The target is a kinase from Bacillales, represented by a sequence that may be a single domain of the protein. Its site combines strand residues (Lys6, Val11, Arg23, Pro66), helical residues (Val68, Thr69, Glu91, Lys94, Met95) and loops bearing Lys8, Thr9, Met36, Leu40, His41 and Phe44. The binder is a helical minibinder of 87 residues. All structures and binding effects described here come from computation rather than measurement.

Target sequence: MIIQGKYKTGVYVGEKIEEKGDRTLLKVLAVLKHPMQGDLHQGFDTNVPLFHERNALAQYEKTWVPTVTVQEYHEEVPAYKESLRSALDEEMKKMKTRDDAFGDEALKILEKLETRYKFD

Starting binder sequence: SRRREKLRRARRAYAGFMYSELAGDDEGAEEELVKVLKEAGVSSEKIRAFKRAFLRLYRNADDPEEVLSPKSQRKMGKALTELVESQ

Modelled complex:
């Protein structure tokens, strides 16, 4: 069964492997939304001890997501690498649109992650 | 006061839970929220309902920013206050 679920500000399409308690085990097939960067506690403040980097989950990585966030996914599942490219681009666009210090710092990290993902 | 302190603890625990679900930085935050609400006299059933209400807000948000918005946080803050003070 193909589902979508939310994990740490990211949204993923994956295979439902198991349901246990209030969690569902999702095996990643695609990225619908790239995780946000930075510390979210203080309203997107960049003056914090650590500005967090958050990678998207890898293809076939299994993670537990809140079952409440799970929905059946009925559309064609995109290729993982294409989906990651698109999700990263959209997140970078959002950070550029913010036009503030938080967006600038988040964008620097996203550009670093872009290199790390090796889209070649 | 004791009432004010209960509410302050509950708000801090909720913030930890929310951040843990969004960003994953606060291990044990869900357990802390449950503990604090139980100490405030909230039933397990109502605690589960409160957690589910947050997760539905998160599920329905297109963007984590919507969860962090003043409107969403006022909604969850009001719900938390009512939950704690109804005891």
């Amino acid at each position: 069964m193909i589902i979508q679920g939310k994990y740490k500000t990211g949204v993923y399409v994956g295979e439902k492997i198991e349901e246990k308690g209030d969690r569902t085990l999702l095996k990643v097939l695609a990225v619908l939304k790239h995780p946000m960067q930075g510390d979210l506690h203080q309203g997107f403040d960049t003056n914090v001890p650590l500005f967090h980097e958050r990678n998207a989950l890898a293809q076939y990585e299994k993670t537990w997501v809140p079952t409440v966030t799970v929905q059946e996914y009925h559309e064609e599942v995109p290729a993982y690498k294409e989906s990651l490219r698109s999700a990263l681009d959209e997140e970078m666009k959002k950070m550029k649109t913010r036009d503030d210090a938080f967006g600038d710092e988040a964008l620097k990290i996203l550009e670093k992650l872009e290199t790390r993902y090796k889209f070649d | 006061s004791r009432r004010r302190e209960k509410l302050r603890r509950a708000r801090r625990a909720y913030a930890g839970f929310m951040y843990s679900e969004l960003a994953g930085d606060d291990e044990g935050a869900e357990e802390e929220l449950v503990k604090v609400l139980k100490e405030a006299g909230v039933s397990s059933e109502k605690i589960r309902a409160f957690k589910r209400a947050f997760l539905r807000l998160y599920r329905n948000a297109d963007d984590p920013e919507e969860v962090l918005s003043p409107k969403s946080q006022r909604k969850m803050g009001k719900a938390l206050t009512e939950l704690v003070e109804s005891q």

Substitutions are always in the binder, and each variant is made from, and compared with, the best design so far.

L22Y is predicted to impair binding. Leu22, in the binder's first helix, forms a backbone-to-backbone hydrogen bond with target Thr9, whereas the variant cannot be placed reliably on the target. Tyrosine has the same backbone groups, so its larger ring may be the difficulty.

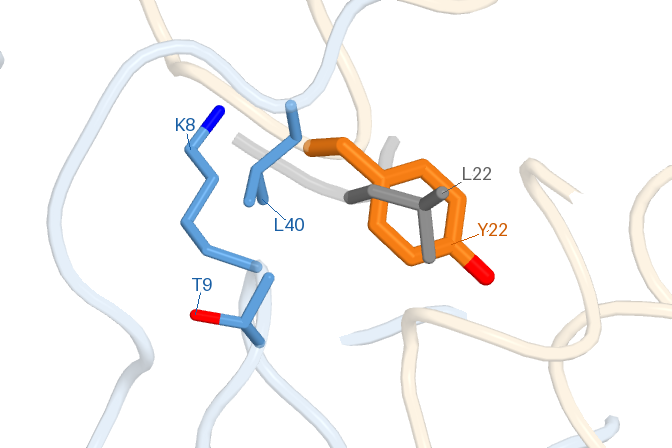
L22Y beside target Lys8, Thr9 and Leu40, with the old side chain gray, the new one orange and target residues blue. Each close-up shows one of several predicted models, with close polar atoms joined by dashes; the text follows the consensus of the predictions, so the two can differ.

E21Q/Y58N/L68Q is predicted to be strongly deleterious. Originally, binder Glu21 forms a salt bridge with target Arg23, Tyr58 rests against target Lys6 and hydrogen-bonds to the Thr9 backbone, and Leu68 covers target Leu40 and Phe44. The variant gives up a charge and much nonpolar surface, and has no dependable bound arrangement; the three effects cannot be separated.

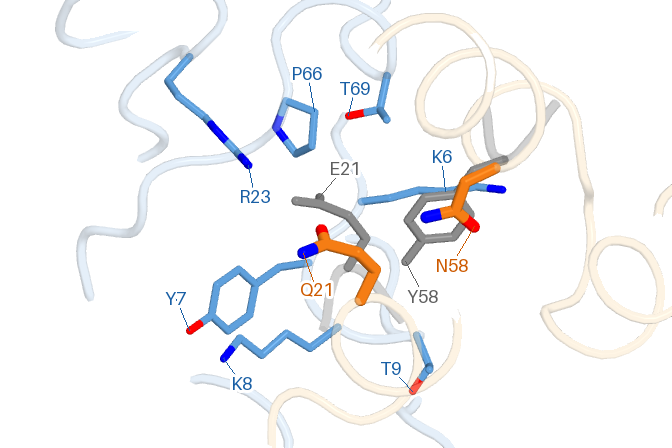
Y58N and E21Q, with target residues including Lys6, Thr9 and Arg23.

For R59T, the prediction is impaired binding. Arg59, in the third helix, lies along target Val68 and Thr69 and hydrogen-bonds to the Val68 backbone, while its own backbone bonds to target Lys6. The variant's placement is uncertain, but a short, branched threonine probably cannot reproduce this reach.

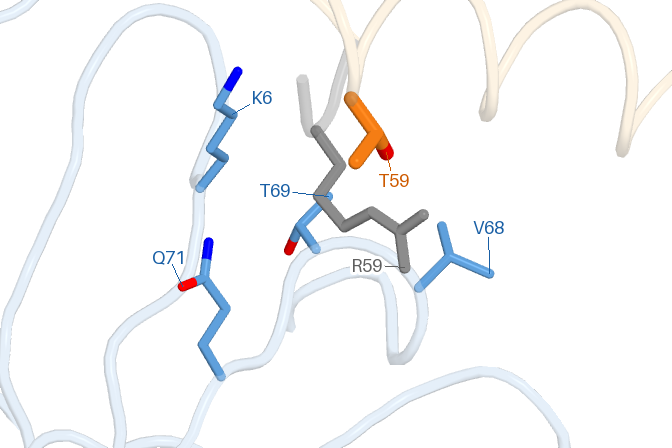
R59T with target Lys6, Val68, Thr69 and Gln71.

R52Q is predicted to be neutral. In the same helix, Arg52 only grazes target Val68 and glutamine makes no lasting contact, suggesting that little depends on this side chain.

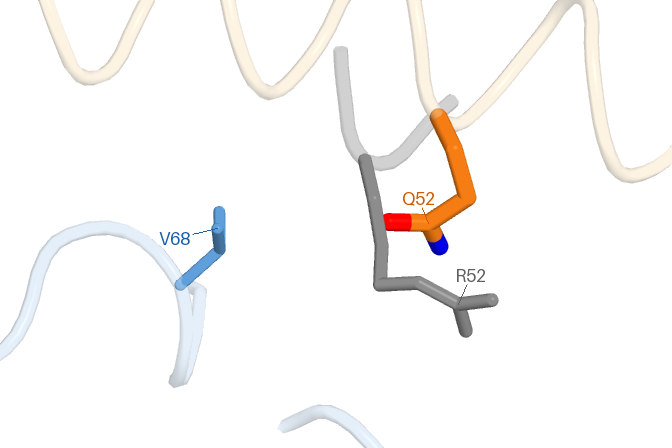
R52Q near target Val68.

E30S/P64F/L68Y likewise leaves predicted binding about the same. Ser30 loses the glutamate's salt bridge with target Arg23, but also its proximity to the like-charged target Asp22. In the fourth helix, Phe64 keeps the proline's contacts with target Thr9 and Met36 and exchanges Lys33 for Leu40. Tyr68 trades packing against target Leu40 and Phe44 for a hydrogen bond to the Leu40 backbone and contact with Gly43. Gains and losses may cancel, and none of these substitutions is kept.

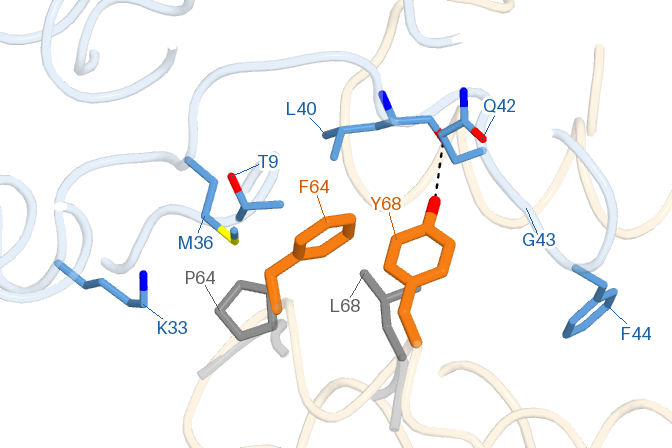
P64F and L68Y, with target residues including Thr9, Met36, Leu40 and Phe44.

Y19R/L55K/Y58I is predicted to impair binding severely. Binder Tyr19 ordinarily lies against target Leu40 and His41, and Leu55 against target Pro66 and Val68. Placing charges at both largely nonpolar contacts while removing the ring at position 58 plausibly explains why no convincing complex emerges, though no single substitution can be blamed.

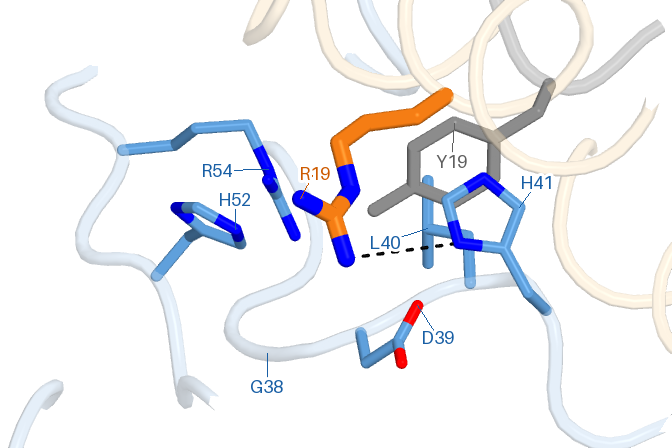
Y19R, with target residues including Leu40, His41 and Arg54.

E30D has a neutral predicted effect. The shorter aspartate, in the second helix, stays in steady contact with neither target Arg23 nor Asp22. As with serine, an attraction and a repulsion disappear together, so Glu30 may contribute little overall.

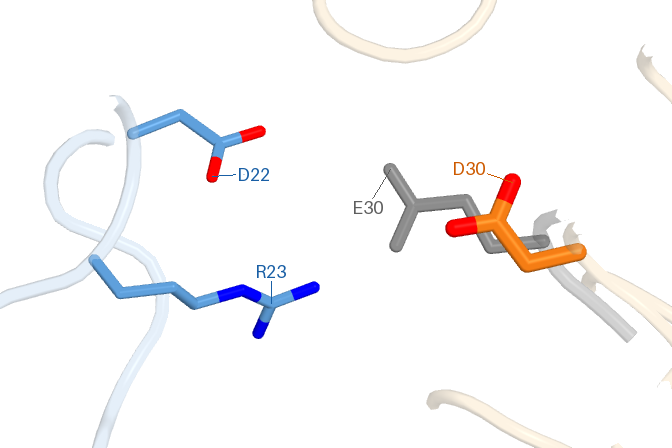
E30D with target Asp22 and Arg23.

L55F is predicted to improve binding. Phenylalanine meets the same target residues as leucine, Pro66 and Val68, and its broad ring probably covers this nonpolar patch more fully. Elsewhere, binder Lys51 gains a salt bridge with target Asp22, and binder Pro64 loses contact with target Lys33. This variant becomes the best design so far.

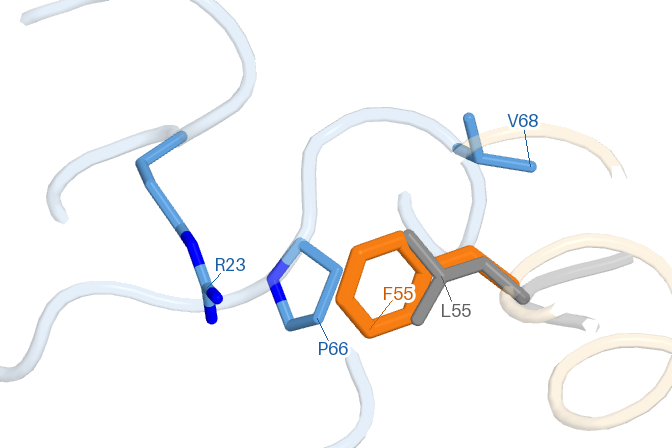
L55F with target Arg23, Pro66 and Val68.

L22Q is predicted to be deleterious. The backbone bond to target Thr9 is lost, and glutamine only brushes target Lys8, Thr9 and Leu40. Binder Tyr19 also leaves Leu40, forming a hydrogen bond with target His52. Together with L22Y, this suggests that position 22 suits a nonpolar side chain of moderate size.

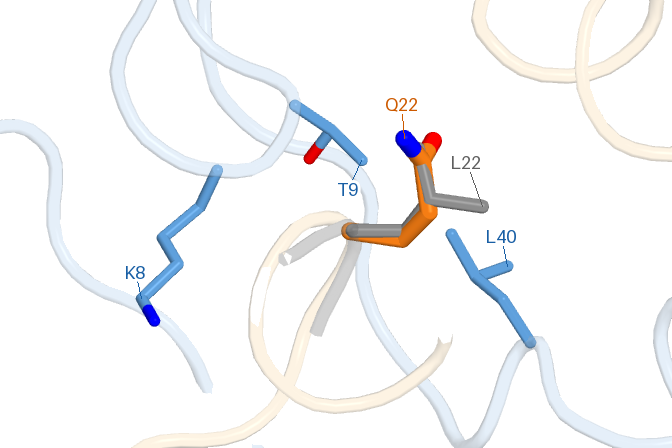
L22Q with target Lys8, Thr9 and Leu40.

Y58W/P64V/E65Y is predicted to be beneficial. Trp58 retains the tyrosine's interactions with target Lys6 and the Lys8 backbone, and extends across target Thr9 and Val11. Val64 touches target Thr9 and Met36 as proline did. Glu65 had contacted target Phe44 and paired with Arg98; Tyr65 gives up that salt bridge but packs against target Met36, Phe44, Glu91 and Met95, and hydrogen-bonds to Glu91.

Binder Leu22, Phe55 and Arg59 also gain contacts with target Leu40, Thr69 and Gln71, respectively, while the Lys51 salt bridge and a hydrogen bond from binder Ser20 to target Lys8 disappear. Wider aromatic packing is a likely source of the gain, although this variant cannot apportion it. All three substitutions are carried forward.

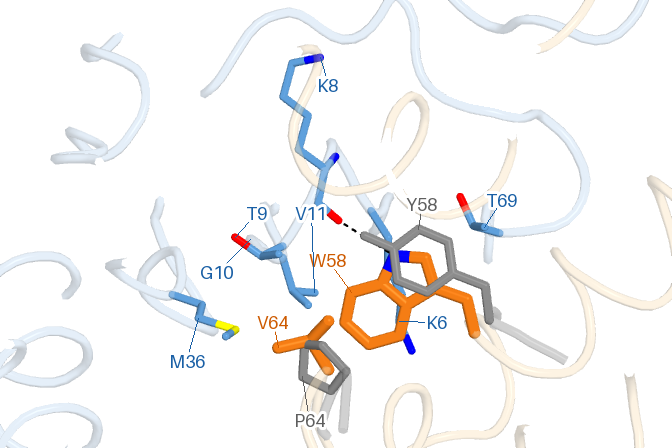
Y58W and P64V, with target residues including Lys6, Thr9, Val11 and Met36.

With Y65R, binding is predicted to weaken. Arginine loses the tyrosine's packing and its hydrogen bond to target Glu91, and brings a positive charge near target Arg98. The Ser20 and Lys51 interactions return without compensating, and Leu22, Phe55 and Trp58 each lose a contact. This supports a role for Tyr65, although the penalty may reflect repulsion as well as the missing ring.

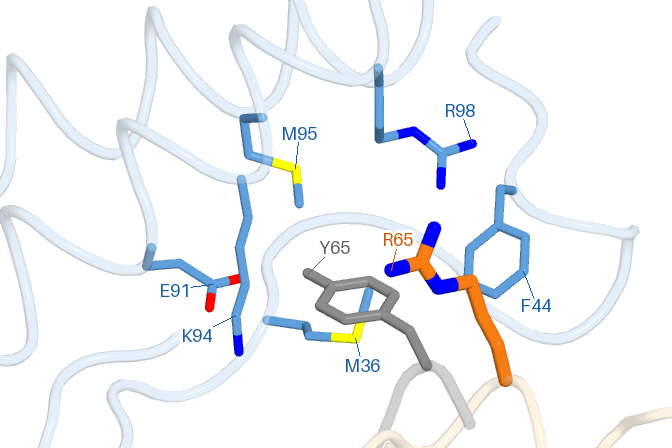
Y65R with target Met36, Phe44, Glu91, Lys94, Met95 and Arg98.

Y19N/L22E/R59V is predicted to be highly deleterious. Binder Tyr19 and Leu22 both lie against target Leu40, which a small amide and a carboxylate are poorly suited to cover. Valine, like threonine, probably lacks the length with which Arg59 spans target Val68, Thr69 and Gln71. No reliable binding geometry results, so these explanations remain tentative.

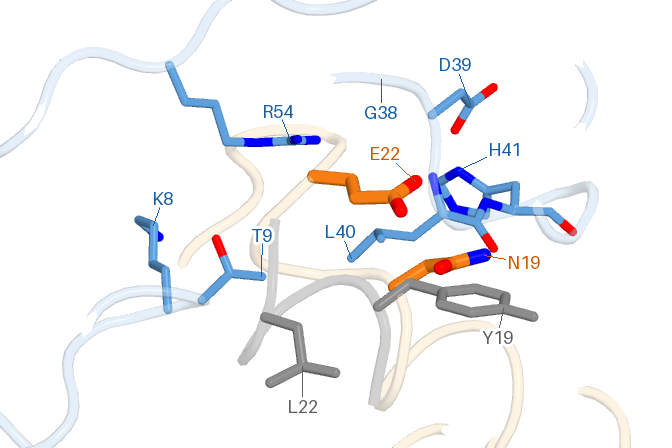
L22E and Y19N, laid onto the earlier design's pose, with target residues including Thr9, Leu40 and His41.

R74E makes essentially no difference to predicted binding. Neither residue at this fifth-helix position engages the target consistently, which presumably allows the charge reversal. Binder Phe55 loses its contact with target Thr69 without evident cost, and Arg74 is retained.

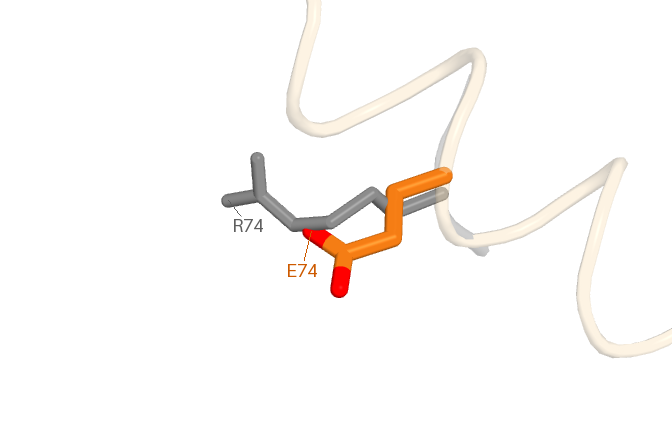
R74E, with no target residue close enough to be drawn.

F55I/A61W/V64S is predicted to impair binding greatly. Isoleucine removes the ring over target Pro66 and Val68, and serine reduces the nonpolar surface facing target Thr9 and Met36. Tryptophan may also crowd the loop where the backbone of binder Ala61 bonds to target Lys6. The variant has no well-defined position on the target, and any of the three could be responsible.

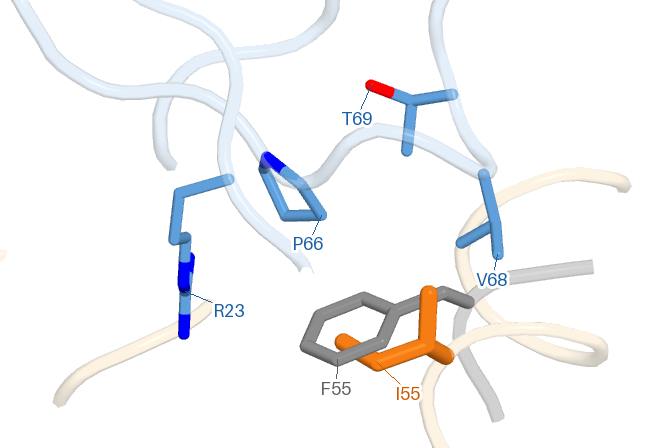
F55I with target Arg23, Pro66, Val68 and Thr69.

V34A is predicted to improve binding. Neither valine nor alanine at this second-helix position makes a persistent target contact, and the only change at the interface is loss of the backbone bond between binder Leu22 and target Thr9. The contacts do not explain the gain, which might arise from packing among the binder's helices. The variant becomes the best design so far.

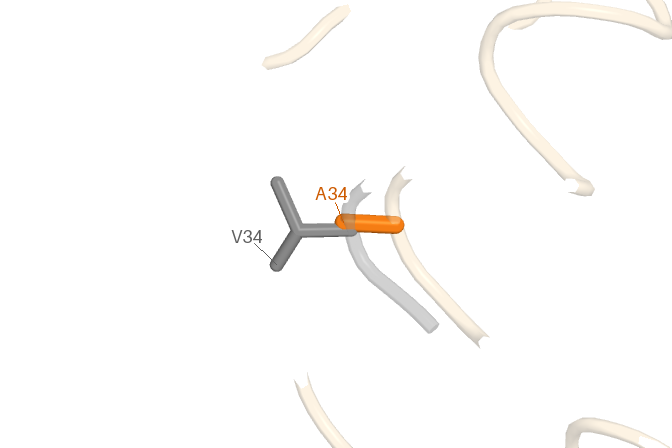
V34A, with no target residue near enough to be shown.

A53M carries a large predicted penalty. Position 53, in the third helix, has no steady target contact before or after, yet binder Leu22 and Ala23 withdraw from target Leu40, and Phe55 from target Thr69. The bulkier methionine may shift the helices. Recovery of the Leu22 backbone bond and the Glu30 salt bridge, and a new contact between Trp58 and target Lys8, do not offset the loss.

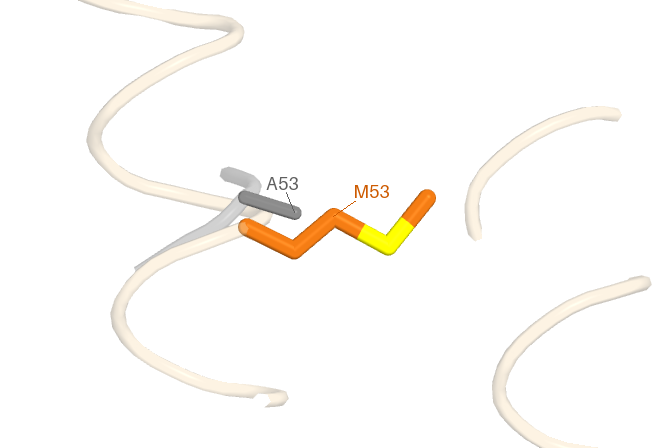
A53M, with no target residue within drawing distance.

S69A is predicted to be deleterious. This loop position makes no sustained target contact with either side chain, and the Leu22 backbone bond to target Thr9 reappears. The contacts leave the result unexplained; the serine hydroxyl may help to shape the binder's loop.

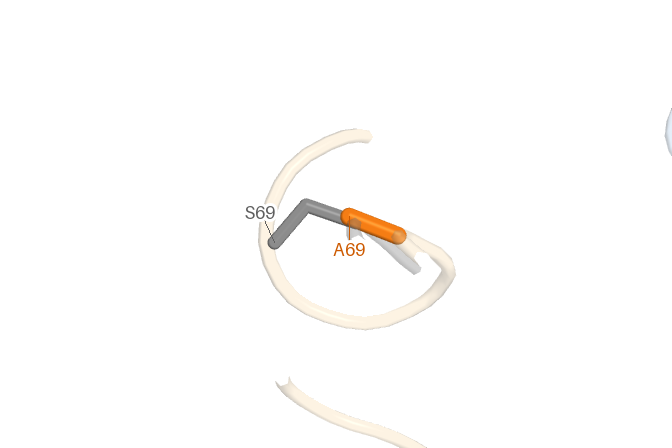
S69A, with no target residue close enough to appear.

The best design overall carries V34A/L55F/Y58W/P64V/E65Y. It is predicted to bind far better than the starting design, and its interface is modelled with confidence.

Final binder sequence: SRRREKLRRARRAYAGFMYSELAGDDEGAEEELAKVLKEAGVSSEKIRAFKRAFFRLWRNADDVYEVLSPKSQRKMGKALTELVESQ

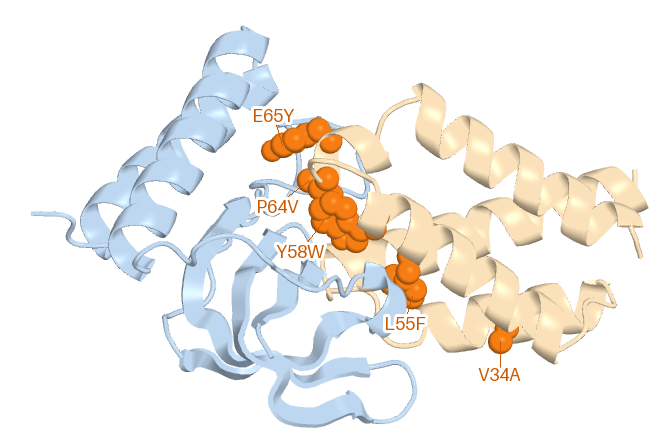
The whole final complex, with the target pale blue, the binder pale orange and side chains that differ from the start as orange spheres.

The predictions favor a binder that covers this target's nonpolar patches with aromatic side chains: Phe55 over target Pro66 and Val68, Trp58 across target Lys6, Thr9 and Val11, and Tyr65 among target Met36, Phe44 and Met95, with a hydrogen bond to Glu91. They also favor a medium-sized nonpolar residue at binder position 22, beside target Leu40, and the long Arg59 along target Val68 and Thr69. Binder Tyr19, Trp58, Val64 and Leu68 all contribute packing, but their positions were varied only in combination, so their individual requirements are less certain. The modelled interface is completed by backbone hydrogen bonds from binder positions 58, 59 and 61 to target Lys6, and by salt bridges from binder Glu21 to target Arg23 and Asp63 to target Lys94.

The predictions disfavor a polar or bulky residue at binder position 22, a short one at 59 and a positive charge at 65, while positions 30, 52 and 74 tolerate the changes tried. Away from the interface, they favor small residues at 34 and 53 and serine at 69. Restoring a hydrogen bond or salt bridge is no assurance of better predicted binding, particularly when nonpolar packing is lost in exchange.